A tyrosine on one of the target's helices sits among hydrogen-bonding and nonpolar side chains of the starting antibody, a helical turn away from a phenylalanine shared by both antibody chains. The target is a CHY-type domain-containing protein from Salimicrobium, possibly one domain of it, and the binder is an Fv. All structures, and all verdicts on whether an edit helps, hurts or preserves binding, come from computation rather than measurement.

Target: MDIHGIRLDDKTRCRHYHNYEDVVAIKFYCCGEYYACIKCHEEMTEHEVEVWPSERQGESGIYCGNCRKEMAVEVYKEQTECPYCAHPFNAGCRFHFPYYFE

Starting Fv: VH: EVQLLESGGGVVQPGGSLRLSCAASGFTLSDYDMNWVRQAPGRGLEWVSAILYPTNRTYYADSVKGRFTISRDNSKNTLYLQMNSLRAEDTAVYYCAKQEPLDYYYPYIKHLAYWGQGTLVTVSS VL: DIVMTQSPLSLPVTPGEPASISCRSSQSLLLSGGLDPLDWYLQKPGQSPQLLIYLVSNRASGVPDRFSGSGSGTDFTLKISRVEAEDVGVYYCMQIGPVSSTFGQGTRLEIK

Modelled complex:
Amino acid sequence: MDIHGIRLDDKTRCRHYHNYEDVVAIKFYCCGEYYACIKCHEEMTEHEVEVWPSERQGESGIYCGNCRKEMAVEVYKEQTECPYCAHPFNAGCRFHFPYYFE
Amino acid sequence: EVQLLESGGGVVQPGGSLRLSCAASGFTLSDYDMNWVRQAPGRGLEWVSAILYPTNRTYYADSVKGRFTISRDNSKNTLYLQMNSLRAEDTAVYYCAKQEPLDYYYPYIKHLAYWGQGTLVTVSS
Amino acid sequence: DIVMTQSPLSLPVTPGEPASISCRSSQSLLLSGGLDPLDWYLQKPGQSPQLLIYLVSNRASGVPDRFSGSGSGTDFTLKISRVEAEDVGVYYCMQIGPVSSTFGQGTRLEIK
């Protein structure tokens, strides 16, 4: 599994978001590649961002860096922690949804 | 120094159109989430519209959906609000505002840190 | 839609006395980790609004320490420990949504 990011640690936290809770990597709809965050994607690619359309959010598009498991976008959107390992997600996570998902 | 300067306000009849501009200096406007907020005379603030970086996705208050369009021109470092089908209740001072992350732990939650001086739109017969 | 309700709408204050402004949301703003996305703005007479307090209790740059914010969930308060003449204006709370935001109706603070 290739997870992209700038100065990634072993929990897929990048230099932009490196708090204990920042373990989520996102498959970007525009390219199908996993990045640690929107800023990593903007710094590492030249194509424009495209968000996940509502009808496709049943597909796997979220990676938990703590337990190394993928989940569907729609499953992730309903969680405050990883459903597999219970690692907490960042409290502000719903505020980044408009950058990734419809 | 961050500066925002609105222009394009004026008097217009109901059903008319205007385009507001917000010229930015001291930062690259297209790298930030930008907003329009309005204030009717003697009334409170009302959020109107936002355009998000980097997706350029746009969002609108229900009161203006389908009538107003937010956009920006990177080459002119300028934000726009195209206002169509204007109504008397759209009479207001219109502000553009720049969103800024201020908290180290919650950078996705952004705040209206910089505001322009506003431009007055009057919709009257 | 989240409705933000401020009270009082008009607040005459004697200089040097404390002031308190209430802001209530129609639904809880509380997120996991104890986070409430709520800000306060001040619009002085003849001026544009300015950010005063962000995320309930954090003073924006240049805001004097006589301003403080508190609250959680549905109930939030802005306090001024000793009102000065320069504090005259209209105070707005604002809830921050992921795509849209809602202001309270404003509280006009004036010197009596």

Heavy-chain residues are marked HC and light-chain residues LC, numbered sequentially along each chain; unmarked residues belong to the target. The tyrosine is Y99 and the phenylalanine F95. Each round edits the parent sequence, the best design so far, and is compared with it.

Round 1 makes HC T55N, and the design ranks far worse. The threonine, in CDR-H2, rests against V49 and Y99, whereas the asparagine cannot be placed reliably. A polar amide probably suits this nonpolar patch poorly, and the edit is dropped.

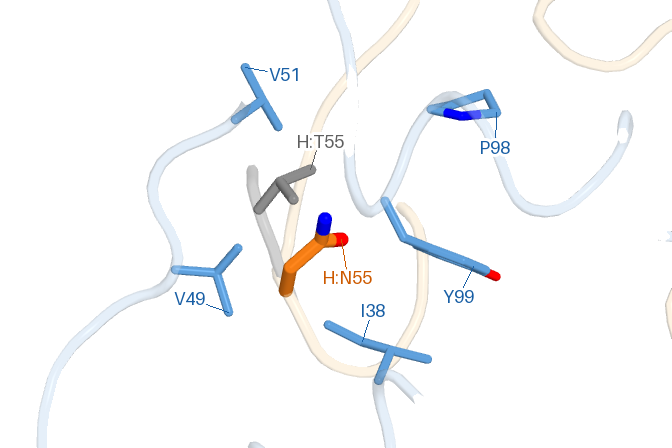
HC T55N near target V49 and Y99, with the old side chain gray, the new one orange and target residues blue. Only one of the repeated predictions is pictured each time, with dashes for its possible hydrogen bonds; the text follows the consensus of the predictions, so the two can differ.

In round 2, HC Y105R comes out ahead in the prediction. The tyrosine in CDR-H3 lies against N19, while the arginine hydrogen-bonds to N90 through its backbone. Any gain may therefore reflect how the loop sits more than the new charge. The edit enters the parent sequence.

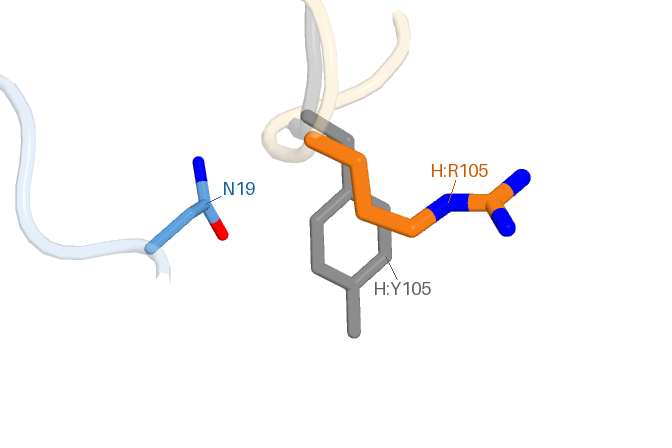
HC Y105R beside target N19.

With HC Y108Q in round 3, predicted binding is weaker. The ring touches Y17, N90, F95 and H96; glutamine keeps Y17 and H96 and adds G92, but gives up N90 and F95. HC R57 also loses its hydrogen bond to the F101 backbone. These losses seem to outweigh small gains elsewhere, and the tyrosine stays.

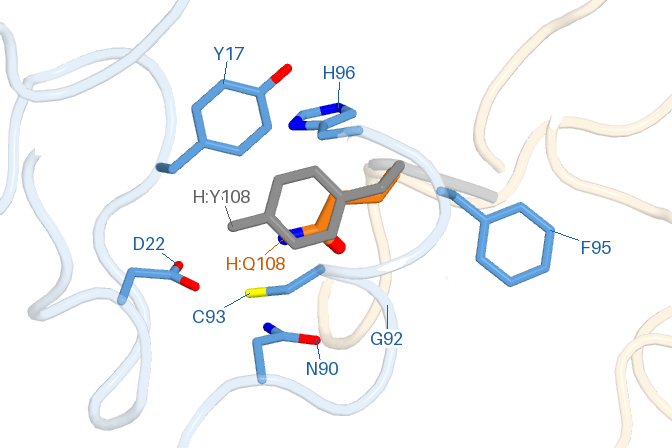
HC Y108Q among target Y17, N90, G92, F95 and H96.

Round 4 tries HC T55V, which ranks better and is kept. Valine retains Y99, although the V49 contact fades in this model, and LC P98 gains contact with the target's P98. Valine has threonine's branched shape with a methyl in place of the hydroxyl. Together with the asparagine result, this suggests a preference for a compact nonpolar side chain.

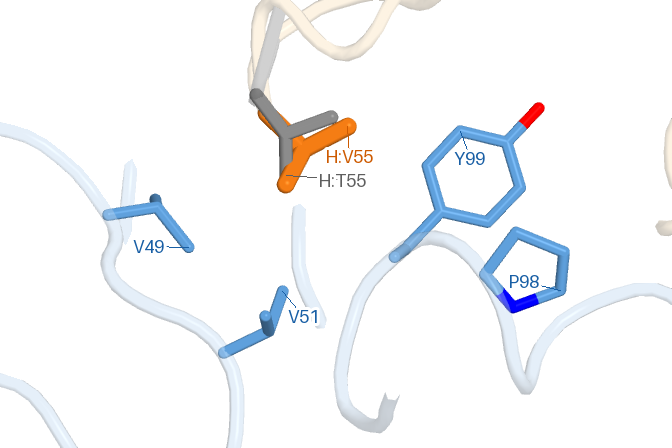
HC T55V near target V49, P98 and Y99.

HC K110L, in round 5, comes out behind in the prediction. Lysine, in CDR-H3, hydrogen-bonds to Y99, whereas leucine has no side-chain donor and only grazes it. The missing bond is the likely cost, so lysine remains.

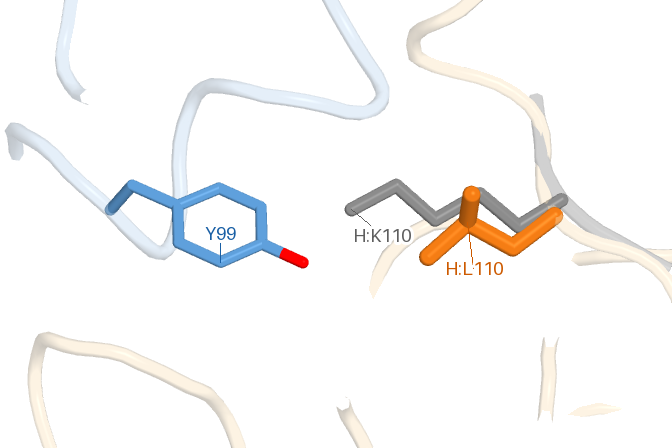
HC K110L beside target Y99.

Round 6 brings HC Y106I, and the design ranks worse. The tyrosine lightly brushes N90, A91 and G92, and isoleucine only N90. Although HC R105 gains contact with N19, LC L31 leaves R94 and LC L35 leaves A91. The ring may help position its neighbours, and it is retained.

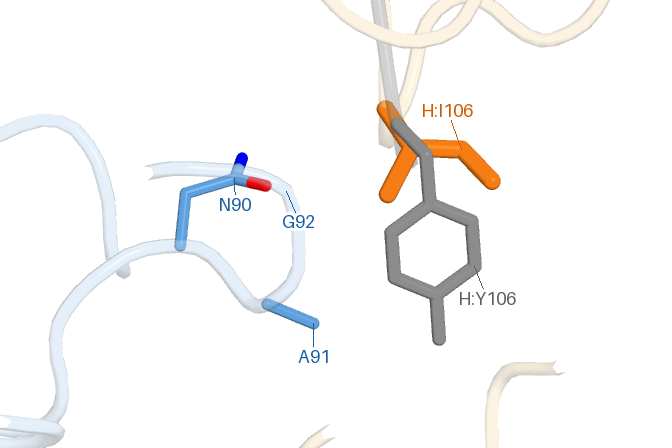
HC Y106I near target N90, A91 and G92.

Predicted binding is much weaker with HC Y108P in round 7. Proline touches Y17, F95 and H96 just as tyrosine does, so the contacts do not explain the fall. Its constrained backbone and missing amide hydrogen may disturb the loop. The edit is discarded.

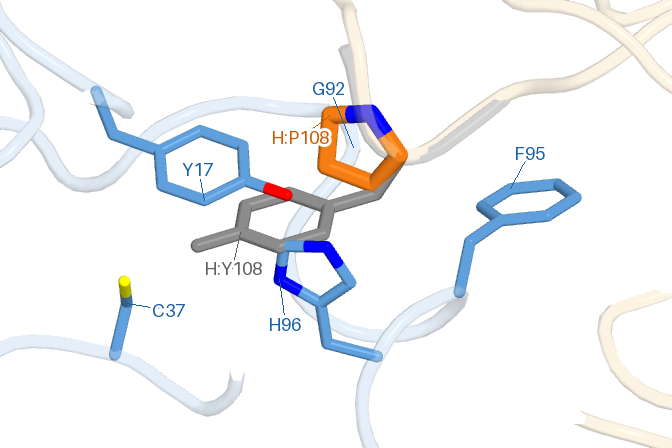
HC Y108P among target Y17, F95 and H96.

Round 8 pairs HC K110L with LC G97Y and falls far behind in the prediction. The hydrogen bond to Y99 disappears again, while the new CDR-L3 tyrosine only skims F95, as glycine did. HC Y108 shifts from F95 toward D22, N90 and G92. Since leucine alone costs less, the added ring probably does further harm, and neither edit is kept.

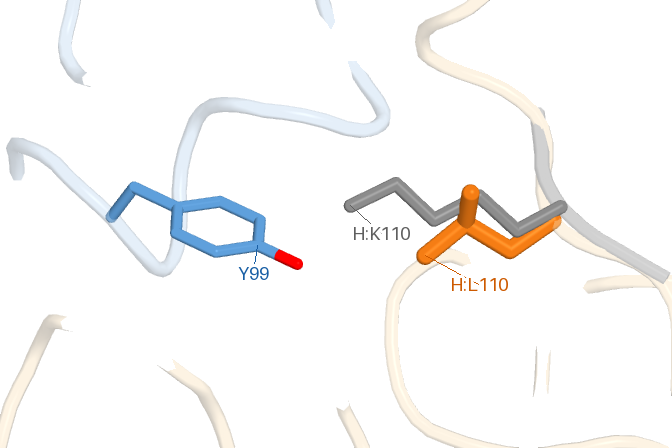
HC K110L beside target Y99.

In round 9, LC I96Q ranks about level with the parent sequence. Both side chains make only marginal contact with F95 in these models, which may be why polarity matters little here. Isoleucine stays.

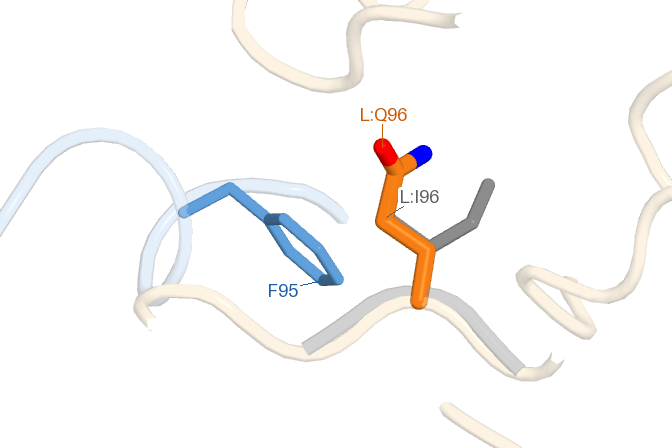
LC I96Q beside target F95.

Round 10 combines HC P54A and HC Y104E, and predicted binding is stronger. Alanine keeps proline's contacts with I38 and E42, and glutamate keeps tyrosine's backbone hydrogen bond to N19. The gains appear nearby: HC Y53 settles against I38 and K39, and HC L52 reaches the target's P98 as LC P98 leaves it. Removing proline may let CDR-H2 fit more closely, but the two edits cannot be credited separately. Both are carried forward.

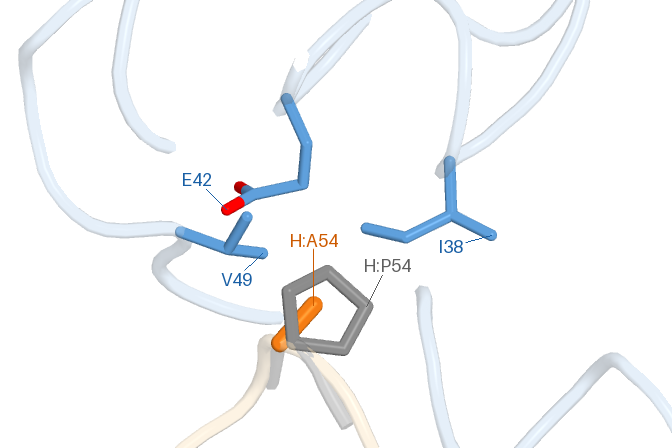
HC P54A near target I38, E42 and V49.

HC Y108Q, HC I109V and LC V56A together rank better in round 11. Glutamine holds Y17, G92 and H96 while releasing N90 and F95. The shorter HC V109 keeps F95 but leaves G92, and LC position 56 makes no lasting contact either way. HC R105 adds a backbone hydrogen bond to N19, and HC Y106 closes on N90. Glutamine ranked worse alone in an earlier parent sequence, so its value appears to depend on its surroundings. All three edits are adopted.

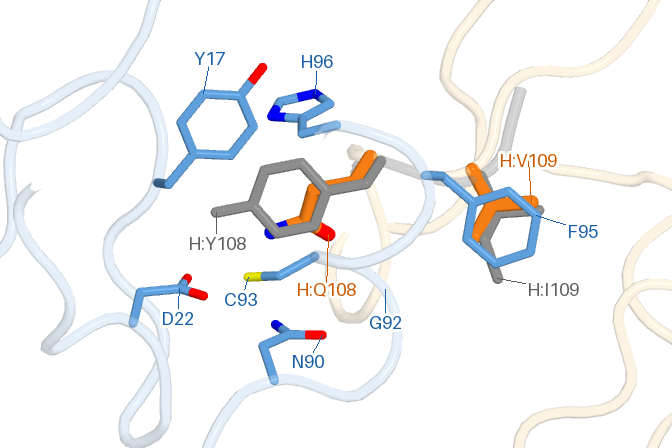
HC Y108Q and HC I109V among target Y17, G92, F95 and H96.

Round 12 introduces HC Y106T and HC Q108L, and the pair ranks far worse. Leucine keeps glutamine's partners and adds N90, but threonine loses steady contact with the target, and HC R105 loses its backbone bond to N90. Losing the ring is a plausible cause, given round 6, though leucine may share the blame. Both are dropped.

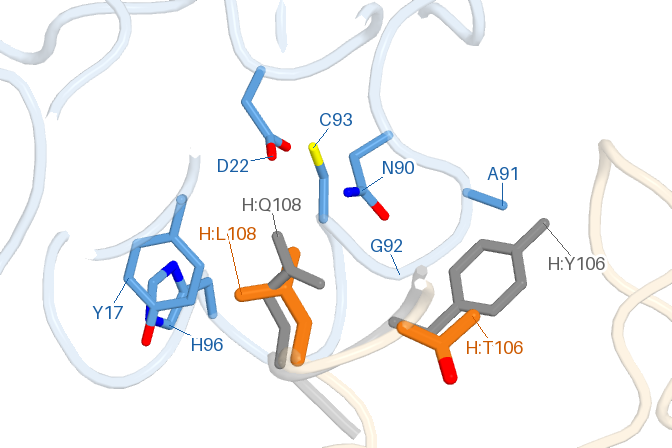
HC Q108L and HC Y106T near target Y17, N90, G92 and H96.

With HC A54V and HC Q108Y, round 13 comes out behind in the prediction. Valine keeps E42 but trades I38 for V49. Tyrosine adds N90 and C93, yet HC Y106 loses N90 and HC R105 loses its bond to N19. Either larger side chain could be displacing its neighbours, and the parent sequence stands.

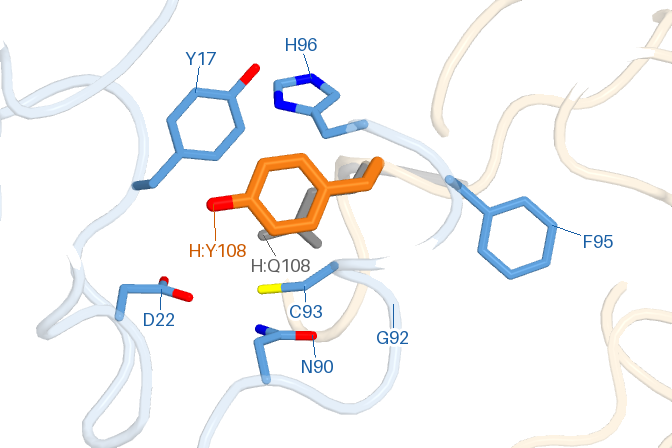
HC Q108Y among target Y17, N90, G92, C93 and H96.

HC N56R leaves predicted binding essentially unchanged in round 14. Asparagine has no stable partner on the target, and arginine just reaches E48 without a salt bridge, while HC R57 slips off V51. This CDR-H2 position seems peripheral, and the edit is not taken up.

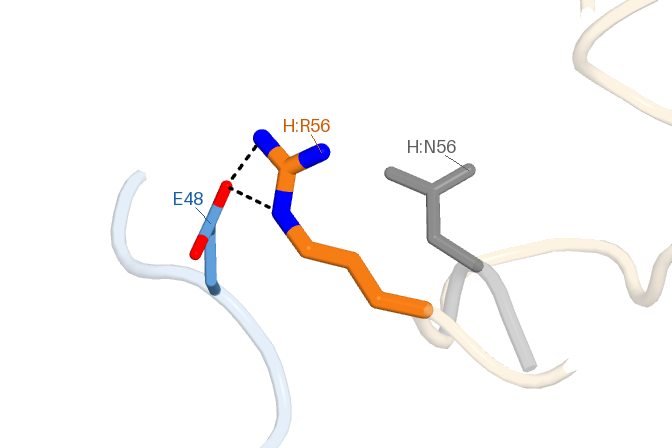
HC N56R near target E48.

Round 15 tests HC Y53W, which ranks about the same. Tryptophan covers I38, K39, E42 and Y99 as tyrosine does and adds a hydrogen bond to Y99, with HC A54 also reaching that residue. The extra contacts bring no clear benefit, so tyrosine stays.

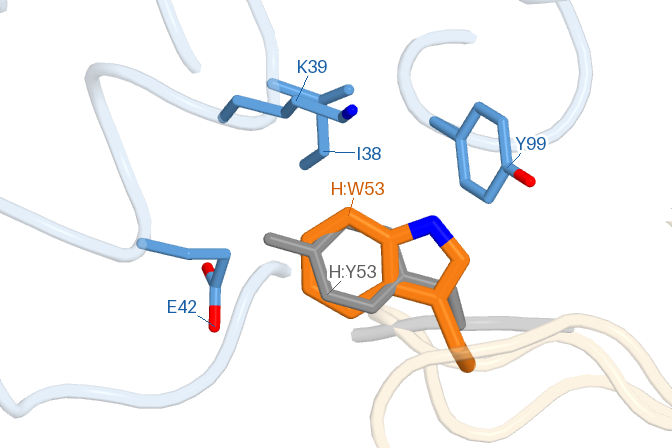
HC Y53W against target I38, K39, E42 and Y99.

In round 16, HC Y106G makes predicted binding much weaker. Tyrosine rests on N90, whereas glycine only brushes N19 and N90. HC R105 loses its bond to N90 and HC P107 leaves Y17, suggesting that the ring supports this stretch of CDR-H3 and glycine loosens it. The edit is rejected.

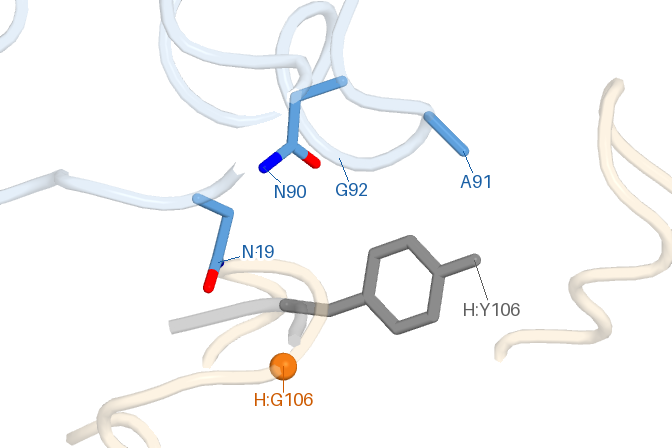
HC Y106G near target N19 and N90.

LC D36N, in round 17, comes out even in the prediction. Neither residue at this CDR-L1 position holds a contact with the target. A salt bridge appears between HC R105 and E21 without improving the ranking, and aspartate is retained.

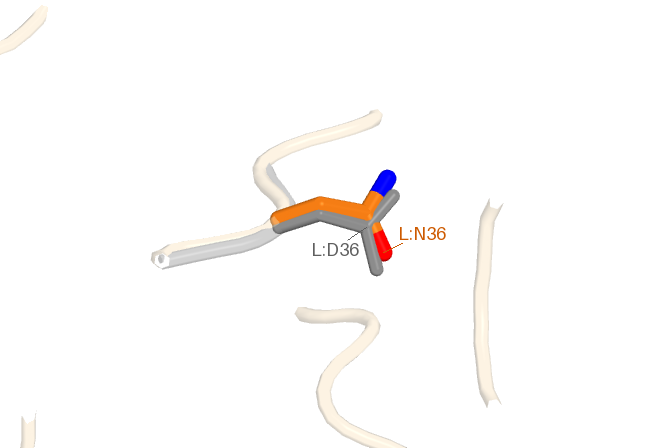
LC D36N, with no target residue close enough to be drawn.

The best design overall is that of round 11, which ranks far better than the start and has a confidently predicted interface. It carries HC P54A, T55V, Y104E, Y105R, Y108Q and I109V, along with LC V56A.

Final Fv: VH: EVQLLESGGGVVQPGGSLRLSCAASGFTLSDYDMNWVRQAPGRGLEWVSAILYAVNRTYYADSVKGRFTISRDNSKNTLYLQMNSLRAEDTAVYYCAKQEPLDERYPQVKHLAYWGQGTLVTVSS VL: DIVMTQSPLSLPVTPGEPASISCRSSQSLLLSGGLDPLDWYLQKPGQSPQLLIYLASNRASGVPDRFSGSGSGTDFTLKISRVEAEDVGVYYCMQIGPVSSTFGQGTRLEIK

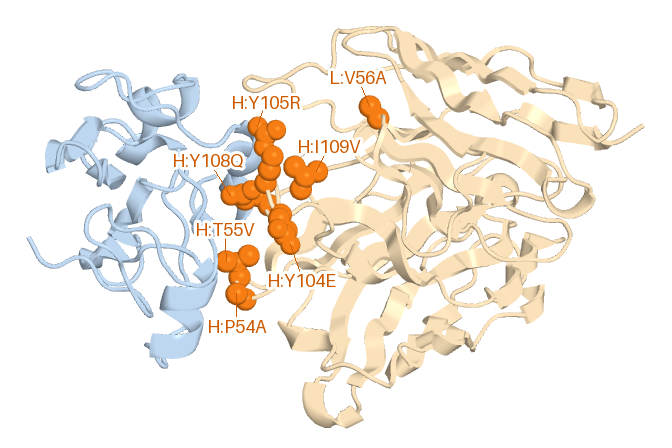
The final complex, with the target pale blue, the binder pale orange and side chains that differ from the start as orange spheres.

The predictions favor a binder that surrounds Y99 and F95. Y99 takes hydrogen bonds from HC D33 and HC K110, with nonpolar cover from HC L52 and a compact, branched HC V55. F95 is enclosed by HC V109 and LC L31, P37, I96 and P98, although LC position 96 tolerates glutamine. On one flank, an aromatic residue at HC 53 and a small one at HC 54 meet I38 and E42, while HC R57 bonds to the target backbone at P98 and F101. On the other, the backbone of HC E104 and HC R105 bonds to N19 and N90, apparently supported by HC Y106, and HC Q108 fits against Y17, G92 and H96 in the company of the edits adopted with it.

The predictions argue against asparagine at HC 55, proline at HC 108, leucine in place of the donor at HC 110, smaller residues for the ring at HC 106, and probably bulk at LC 97. An added hydrogen bond or salt bridge does not by itself ensure stronger predicted binding.